A protein surface that mixes exposed hydrophobic side chains with carboxylates sets an awkward problem. A binder gains by shielding the greasy parts from water, but pays for any charge it buries without a partner. The target here, guanylate kinase from Enterococcus, offers such a surface.

Target sequence: MNHCYLFIGPSGSGKTTLAEKAFNPEQKIISYTTRAPRENEEHGRDYYFVSKKEFKQMVNHDQFAEYDVYDDHFYGIAKSTLSEALAIGDCYDPITTTGFINLYRVFGEQMVPIWINISRETMITRLEKRASAGDLERRLAIFQEDQESLERLKKFPNLIEIDGETSLDSMLSQLRQALK

The starting design is a 69-residue minibinder: QMTPEELRRLLERLERYGPEGMAGISLDQIIEYHRLKYAARARGDLDLAEIIEKIAEYAKEAARRYPAQ

The two are predicted to dock like this:
């Protein structure tokens, strides 16, 4: 049985870096988006770039397992994208807790949640390296989301927890051990 | 448009009676709930953001189960 490994946690958790180290780029789930492609992005590699009209039609035909609005653009994961990826092999994506729950509702135990535990202090320290001190509201939102996200995820029997206070190599070792 | 108190009461009704009360909800209305969620998060009102997220999830379910004709 092939699985989709869903990396959940705040941007300071290292979830994207760990996922990219653990998996090949072609294993990443390709989402649909309504934002325009950037200079170095390609349709079918980075995203499926579609119009708002096309996205809305897909929602109306129940083609998404999950969708959200971020920065005034729509993002969604199509049911067909996941079905086709799982037919080929294991796949992965960074995702929100709510996004994982919605994917699990459609695909069940093939959706494997991976949670990276970090302290609030570590998260704030990592975010300060990338952002100004003016991101206080963002830091507060990340902290609250973390506490509630783990409690929601503990209800899923296939949850994998990774100690994010350790090195990337240690996190990778923990992940590989859990996948055995 | 909706106050935090009105949003709390809406969630309470949705949890008690299910998503049928949002039958025929449009995608534009669902998008507005997502925008309100991120606005609440941006100002640090995390309790309200969670309420709005739950409402948005009920709205998605309503759109799927009870679509507009």
């Amino acid at each position: 049985m092939n699985h989709c490994y869903l990396f959940i946690g705040p941007s300071g958790s290292g979830k994207t870096t760990l996922a990219e180290k653990a998996f090949n780029p072609e294993q990443k789930i390709i989402s649909y988006t309504t934002r325009a492609p950037r200079e170095n992005e390609e349709h079918g590699r980075d995203y499926y770039f579609v119009s708002k009209k096309e996205f809305k039609q897909m929602v109306n035909h129940d083609q998404f397992a999950e969708y959200d609005v971020y920065d005034d653009h729509f993002y969604g994961i199509a049911k067909s994208t996941l079905s086709e990826a799982l037919a080929i092999g294991d796949c992965y994506d960074p995702i929100t807790t709510t996004g994982f729950i919605n994917l699990y509702r459609v695909f069940g135990e093939q959706m494997v949640p991976i949670w990276i535990n970090i302290s609030r202090e570590t998260m704030i320290t990592r975010l300060e390296k990338r952002a100004s001190a003016g991101d206080l509201e963002r830091r507060l939102a990340i902290f609250q989301e973390d506490q509630e996200s783990l409690e929601r995820l503990k209800k899923f029997p296939n949850l994998i927890e990774i100690d994010g206070e350790t090195s990337l190599d240690s996190m990778l070792s923990q992940l590989r051990q859990a996948l055995k | 448009q909706m106050t935090p108190e009105e949003l709390r009461r809406l969630l309470e009704r949705l949890e008690r009676y299910g998503p049928e009360g949002m039958a025929g909800i449009s995608l534009d209305q669902i998008i507005e709930y997502h925008r309100l969620k991120y606005a609440a998060r941006a100002r640090g009102d995390l309790d309200l953001a969670e309420i709005i997220e739950k409402i948005a999830e009920y709205a998605k379910e309503a759109a799927r189960r009870y679509p507009a004709q």

The binder's helix 2 lies across the target's V59, V69 and F74 and meets the acidic D68 and E145. Helix 3 reaches the target's D62, E66, T98 and N102. Each round makes a mutation in the running best, which at first is the starting design. All the complexes are models, and the outcomes drawn from them are predictions rather than measurements.

## Round 1: L27R

L27R, in helix 2, is predicted to destabilize the complex severely. The leucine rests against the target's K56, V59 and Y67, while the arginine variant cannot be placed reliably, so its contacts are unknown. A positive charge is plausibly unwelcome beside a lysine and a hydrophobic patch. L27 stays.

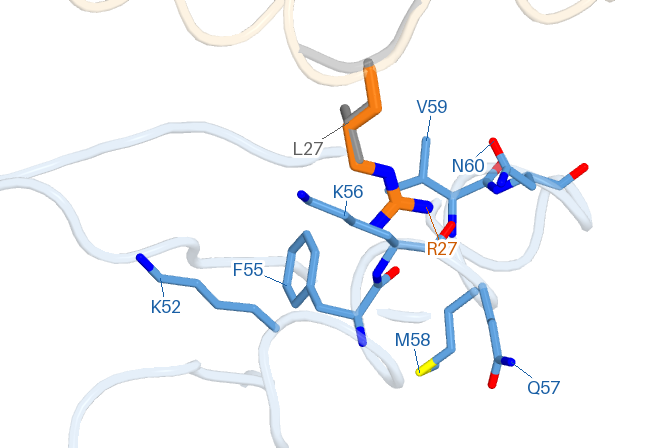
L27R laid onto the earlier design's pose near target K56 and V59, with the old side chain gray, the new one orange and target residues blue. Here and below, any dashes link polar atoms that lie close in one sampled model; the discussion ignores those that don't recur across predictions.

## Round 2: H34F

Predicted affinity is higher with H34F, also in helix 2. Histidine lies against the target's D68 and V69 and hydrogen bonds to D68. Phenylalanine keeps both neighbors but gives up the bond, and elsewhere binder L27 loses touch with target Y67. A less polar ring over V69 seems to be worth those losses. H34F joins the running best.

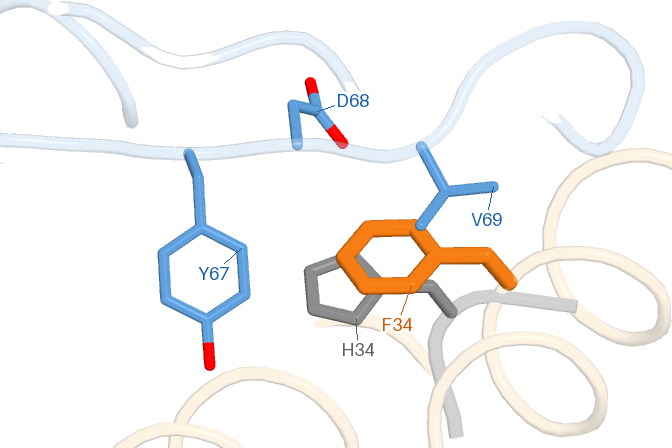
H34F beside target Y67, D68 and V69.

## Round 3: L27Y

L27Y is predicted to diminish binding. In the running best, the leucine nestles among the target's K56, V59 and F74, whereas tyrosine keeps only K56. Its long, flat, hydroxyl-tipped side chain probably fits this patch less well than a compact, branched one. Leucine is retained.

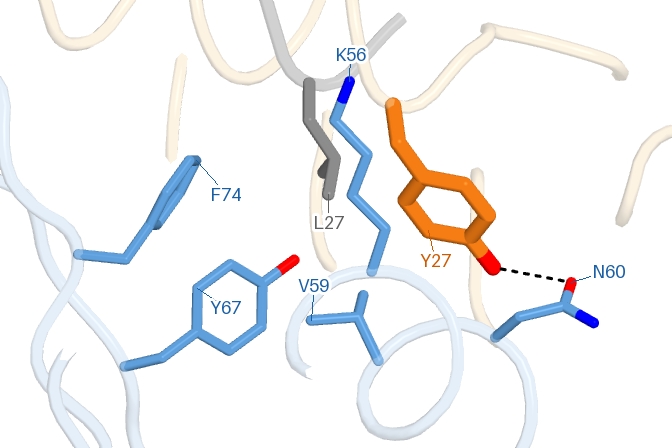
L27Y with target K56, V59, Y67 and F74.

## Round 4: F34A

Trimming the side chain with F34A lowers predicted affinity. Alanine still touches the target's V69 but cannot reach D68 as phenylalanine does. This suggests that being nonpolar is not enough at position 34, and that the area covered by the ring matters too. F34 stays.

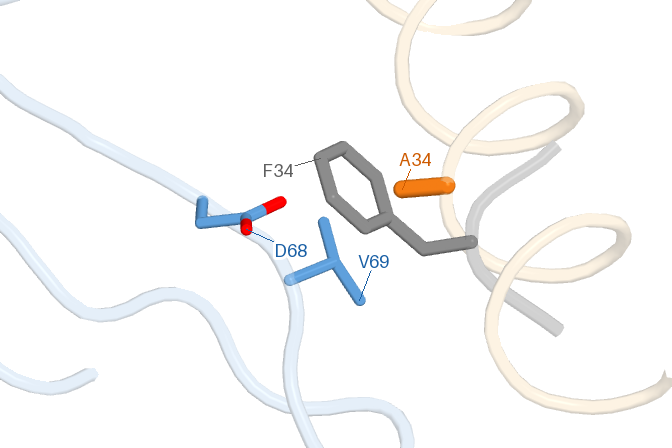
F34A next to target D68 and V69.

## Round 5: E53Q

E53Q, in helix 3, is predicted to be harmless, though it brings no clear gain. The glutamate hydrogen bonds to the target's T98, which glutamine only grazes. Apparently that bond and the negative charge add little on balance, perhaps because water can serve as a partner just as well. The running best keeps E53.

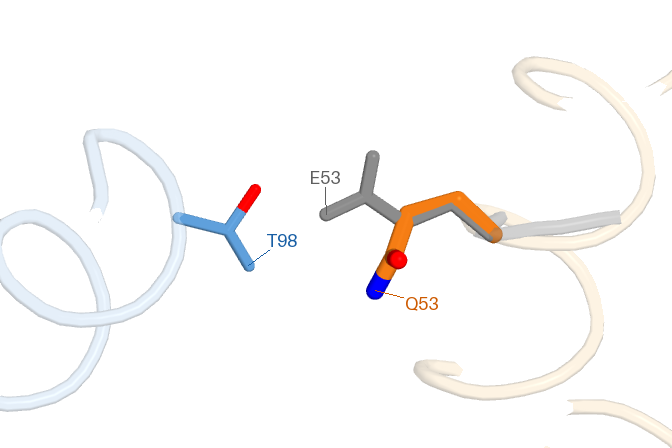
E53Q and target T98.

## Round 6: E57L

One helical turn along, E57L is predicted to be very harmful. The glutamate sits close to the negative charge of the target's E66, but it also leans on T98 and hydrogen bonds to N102. Leucine removes the repulsion and is left with just a glancing contact to N102. The lost interactions likely outweigh the relief, and the mutation is dropped.

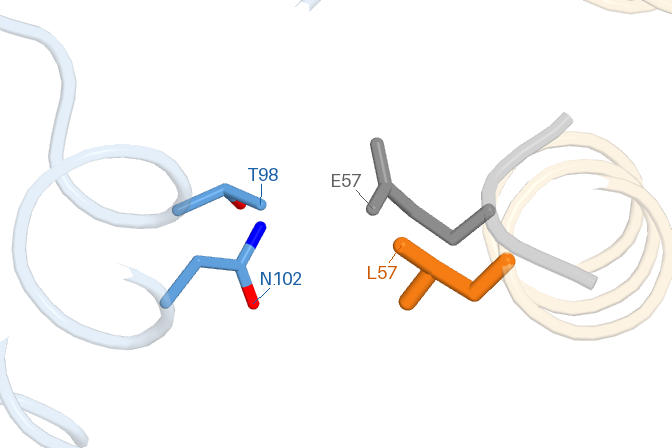
E57L near target T98 and N102.

## Round 7: I31F

Back on helix 2, I31F is predicted to boost binding. Isoleucine contacts the target's V69 and F74, and phenylalanine keeps these while extending to D72. Binder R41 also picks up a contact with target I142. The broader ring probably covers more of this partly aromatic surface. The running best now carries I31F/H34F.

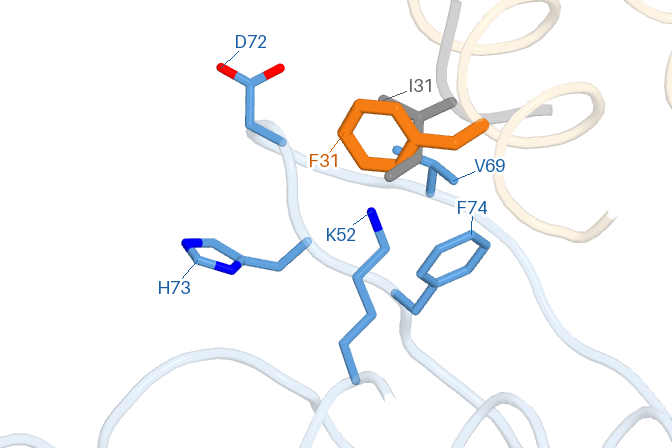
I31F among target V69, D72, H73 and F74.

## Round 8: R41N

R41N, farther along helix 2, is inferior by the score. Arginine lies against the target's I142 and forms a salt bridge with E145, while asparagine merely brushes R138 and E145. The short, neutral amide appears to lack the reach and charge that suit this spot. R41 remains.

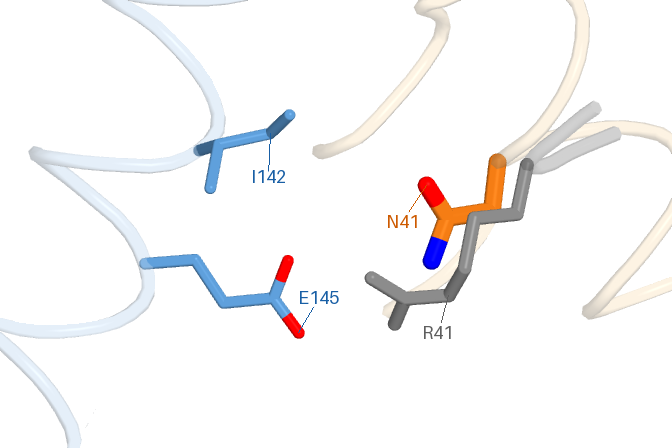
R41N facing target I142 and E145.

## Round 9: R64E

Reversing a charge in helix 3 with R64E is predicted to destabilize the complex. Both side chains touch D62 in a target loop, but glutamate brings a negative charge up to that carboxylate. Trading a complementary charge for a repelling one is the likely cost, and arginine is kept.

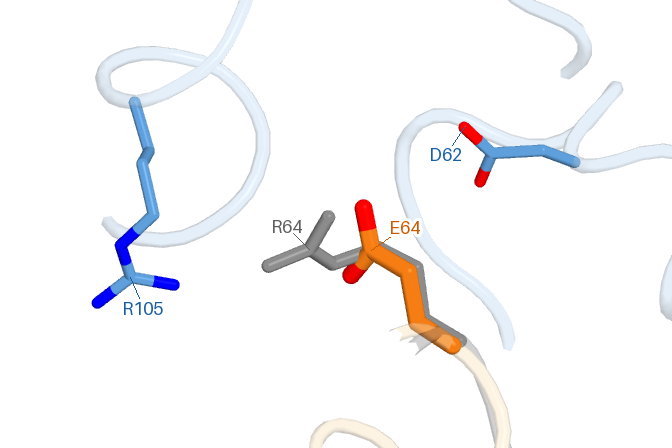
R64E with target D62 and R105.

## Round 10: L27E

With L27E, predicted affinity is lower. Of leucine's target partners K56, V59 and F74, glutamate holds on to V59 alone. Binder F31 shifts from the target's V69 and D72 toward F55, K56 and V59, and binder R41 loses target I142. The ring may be covering hydrophobic surface that the carboxylate serves poorly. L27 stays in place.

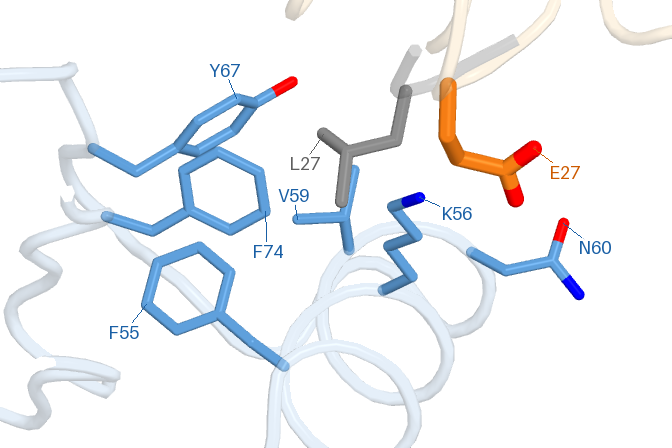
L27E near target F55, K56, V59 and F74.

## Round 11: E57R

E57R is predicted to diminish binding sharply. A positive charge might seem a good match for the target's E66, but arginine ends up near the target's R105, another cation, and loses glutamate's contacts with T98 and N102. A new contact between binder Y38 and target D68 does not make up for it. Together with E57L, this suggests that the fit to T98 and N102 is what counts, and E57 is retained.

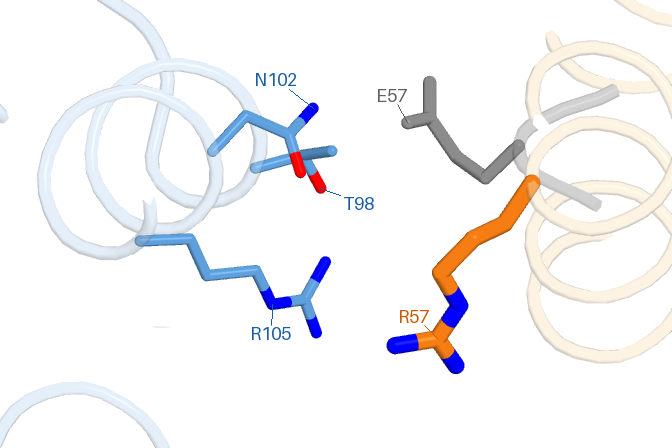
E57R beside target T98, N102 and R105.

## Round 12: F31D

Predicted affinity is far lower with F31D. Where phenylalanine spans the target's V69, D72 and F74, aspartate reaches only F74. The small carboxylate covers less surface and is probably costly to draw out of water in an already acidic neighborhood. The running best is unchanged.

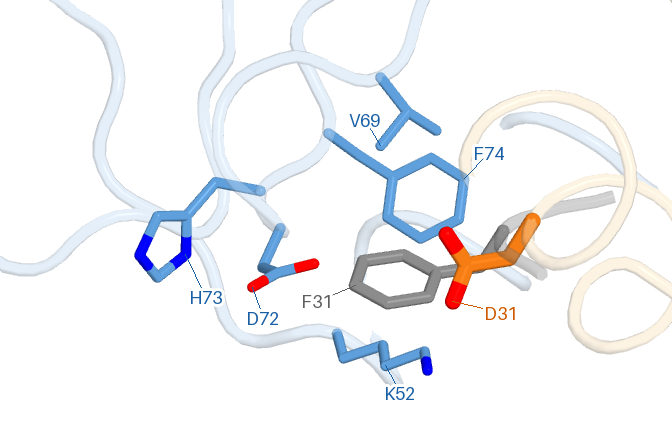
F31D with target V69, D72 and F74.

## Round 13: K60R

K60R, in helix 3, is predicted to destabilize the complex greatly. Both residues form a salt bridge with the target's E66 and rest on Y67, but only lysine hydrogen bonds to the Y67 backbone. Elsewhere, binder F34, Y38 and E53 gain packing against target Y67, Y70 and T98 respectively, and binder E57 is no longer close to target E66.

Those changes look favorable, which leaves the lost backbone bond as the main suspect, although the contacts hardly explain so large a drop. Lysine's compact ammonium group may fit where a broad guanidinium cannot. K60 stays.

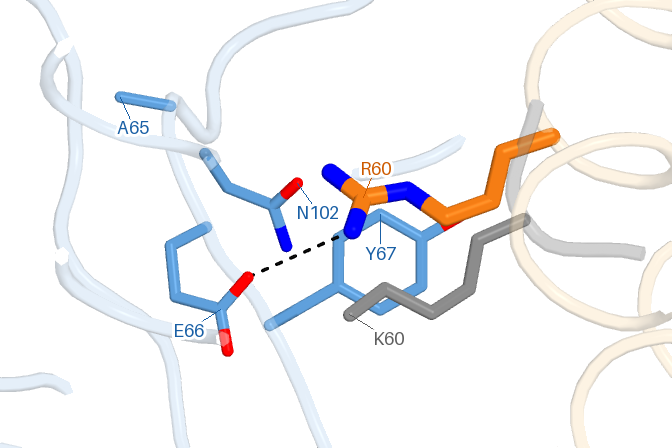
K60R alongside target A65, E66, Y67 and N102.

## Round 14: R64M

R64M is predicted to be harmful. Methionine touches the target's D62 just as arginine does, though binder R41 loses its contact with target I142. Since neutral and negative replacements both fall short, the positive charge near D62 probably helps even without a salt bridge. R64 is kept.

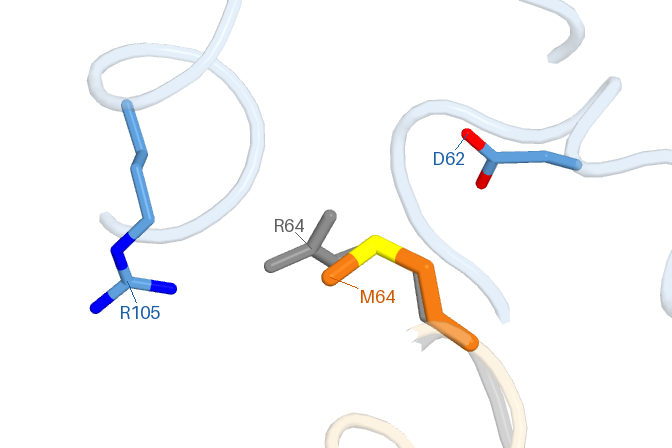
R64M near target D62 and R105.

## Round 15: A56I

A56I, in helix 3, is predicted to be helpful. Neither alanine nor isoleucine makes a lasting contact with the target, and binder R41 loses target I142, so the contacts do not explain the gain. The larger side chain might improve the binder's own packing, but that is conjecture. A56I is carried forward.

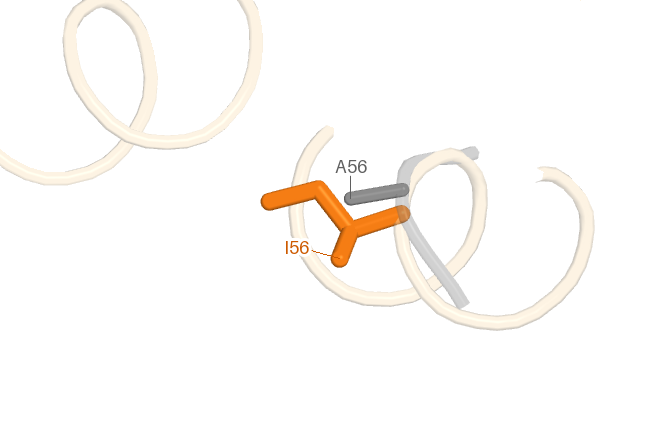
A56I, with no target residue close enough to be drawn.

## Round 16: F34E

F34E is far inferior by the score. Phenylalanine covers the target's D68 and V69, while the glutamate variant yields no trustworthy bound arrangement. Losing the ring and setting a carboxylate beside D68 would both be expected to hurt. Phenylalanine remains.

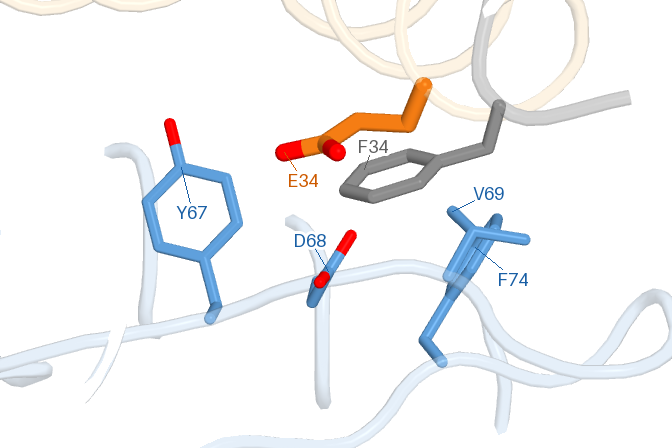
F34E with target Y67, D68, V69 and F74.

## Round 17: F31D

Repeated on the running best that now includes A56I, F31D is predicted to diminish binding. Aspartate again keeps the target's F74 and loses V69 and D72. The penalty is plain, though less severe than in round 12, and its recurrence supports the idea that this position needs nonpolar bulk. F31 stays.

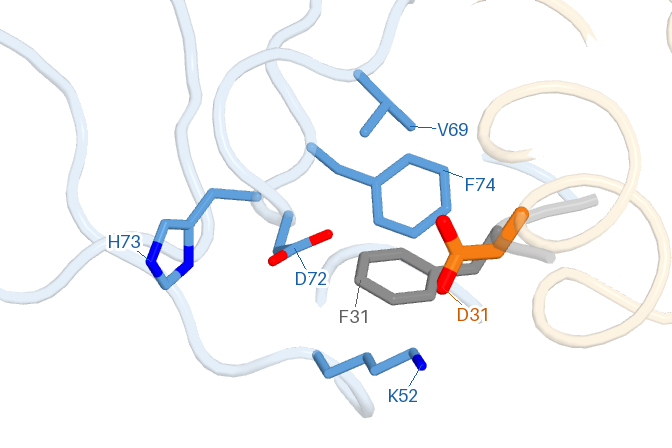
F31D beside target V69, D72, H73 and F74.

## What this target wants

The best design overall is I31F/H34F/A56I, with a confidently modeled interface and much higher predicted affinity than the starting design.

Final sequence: QMTPEELRRLLERLERYGPEGMAGISLDQIFEYFRLKYAARARGDLDLAEIIEKIIEYAKEAARRYPAQ

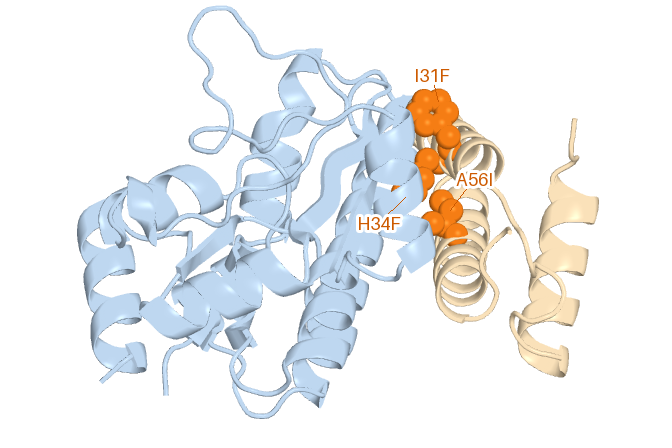
The whole final complex, with the target pale blue, the binder pale orange and the I31F/H34F/A56I side chains as orange spheres.

On the binder's helix 2, the predictions favor a hydrophobic stripe. Leucine at 27 fits against the target's F55, K56, V59 and F74, and phenylalanines at 31 and 34 cover the surface around target V69. Away from the interface, isoleucine is preferred to alanine at binder position 56.

Around that stripe, they favor specific polar partners. Binder R41 pairs with target E145, binder E57 with target T98 and N102, binder K60 with target E66 and the Y67 backbone, and binder R64 with target D62. Binder position 53 accepts either glutamate or glutamine.

The predictions argue against a charge or tyrosine at 27, an acid at 31 or 34, alanine at 34, and removing the positive charge at 41 or 64. They also warn against replacing E57 just because it sits near another acid, and against treating arginine as a stand-in for lysine at 60.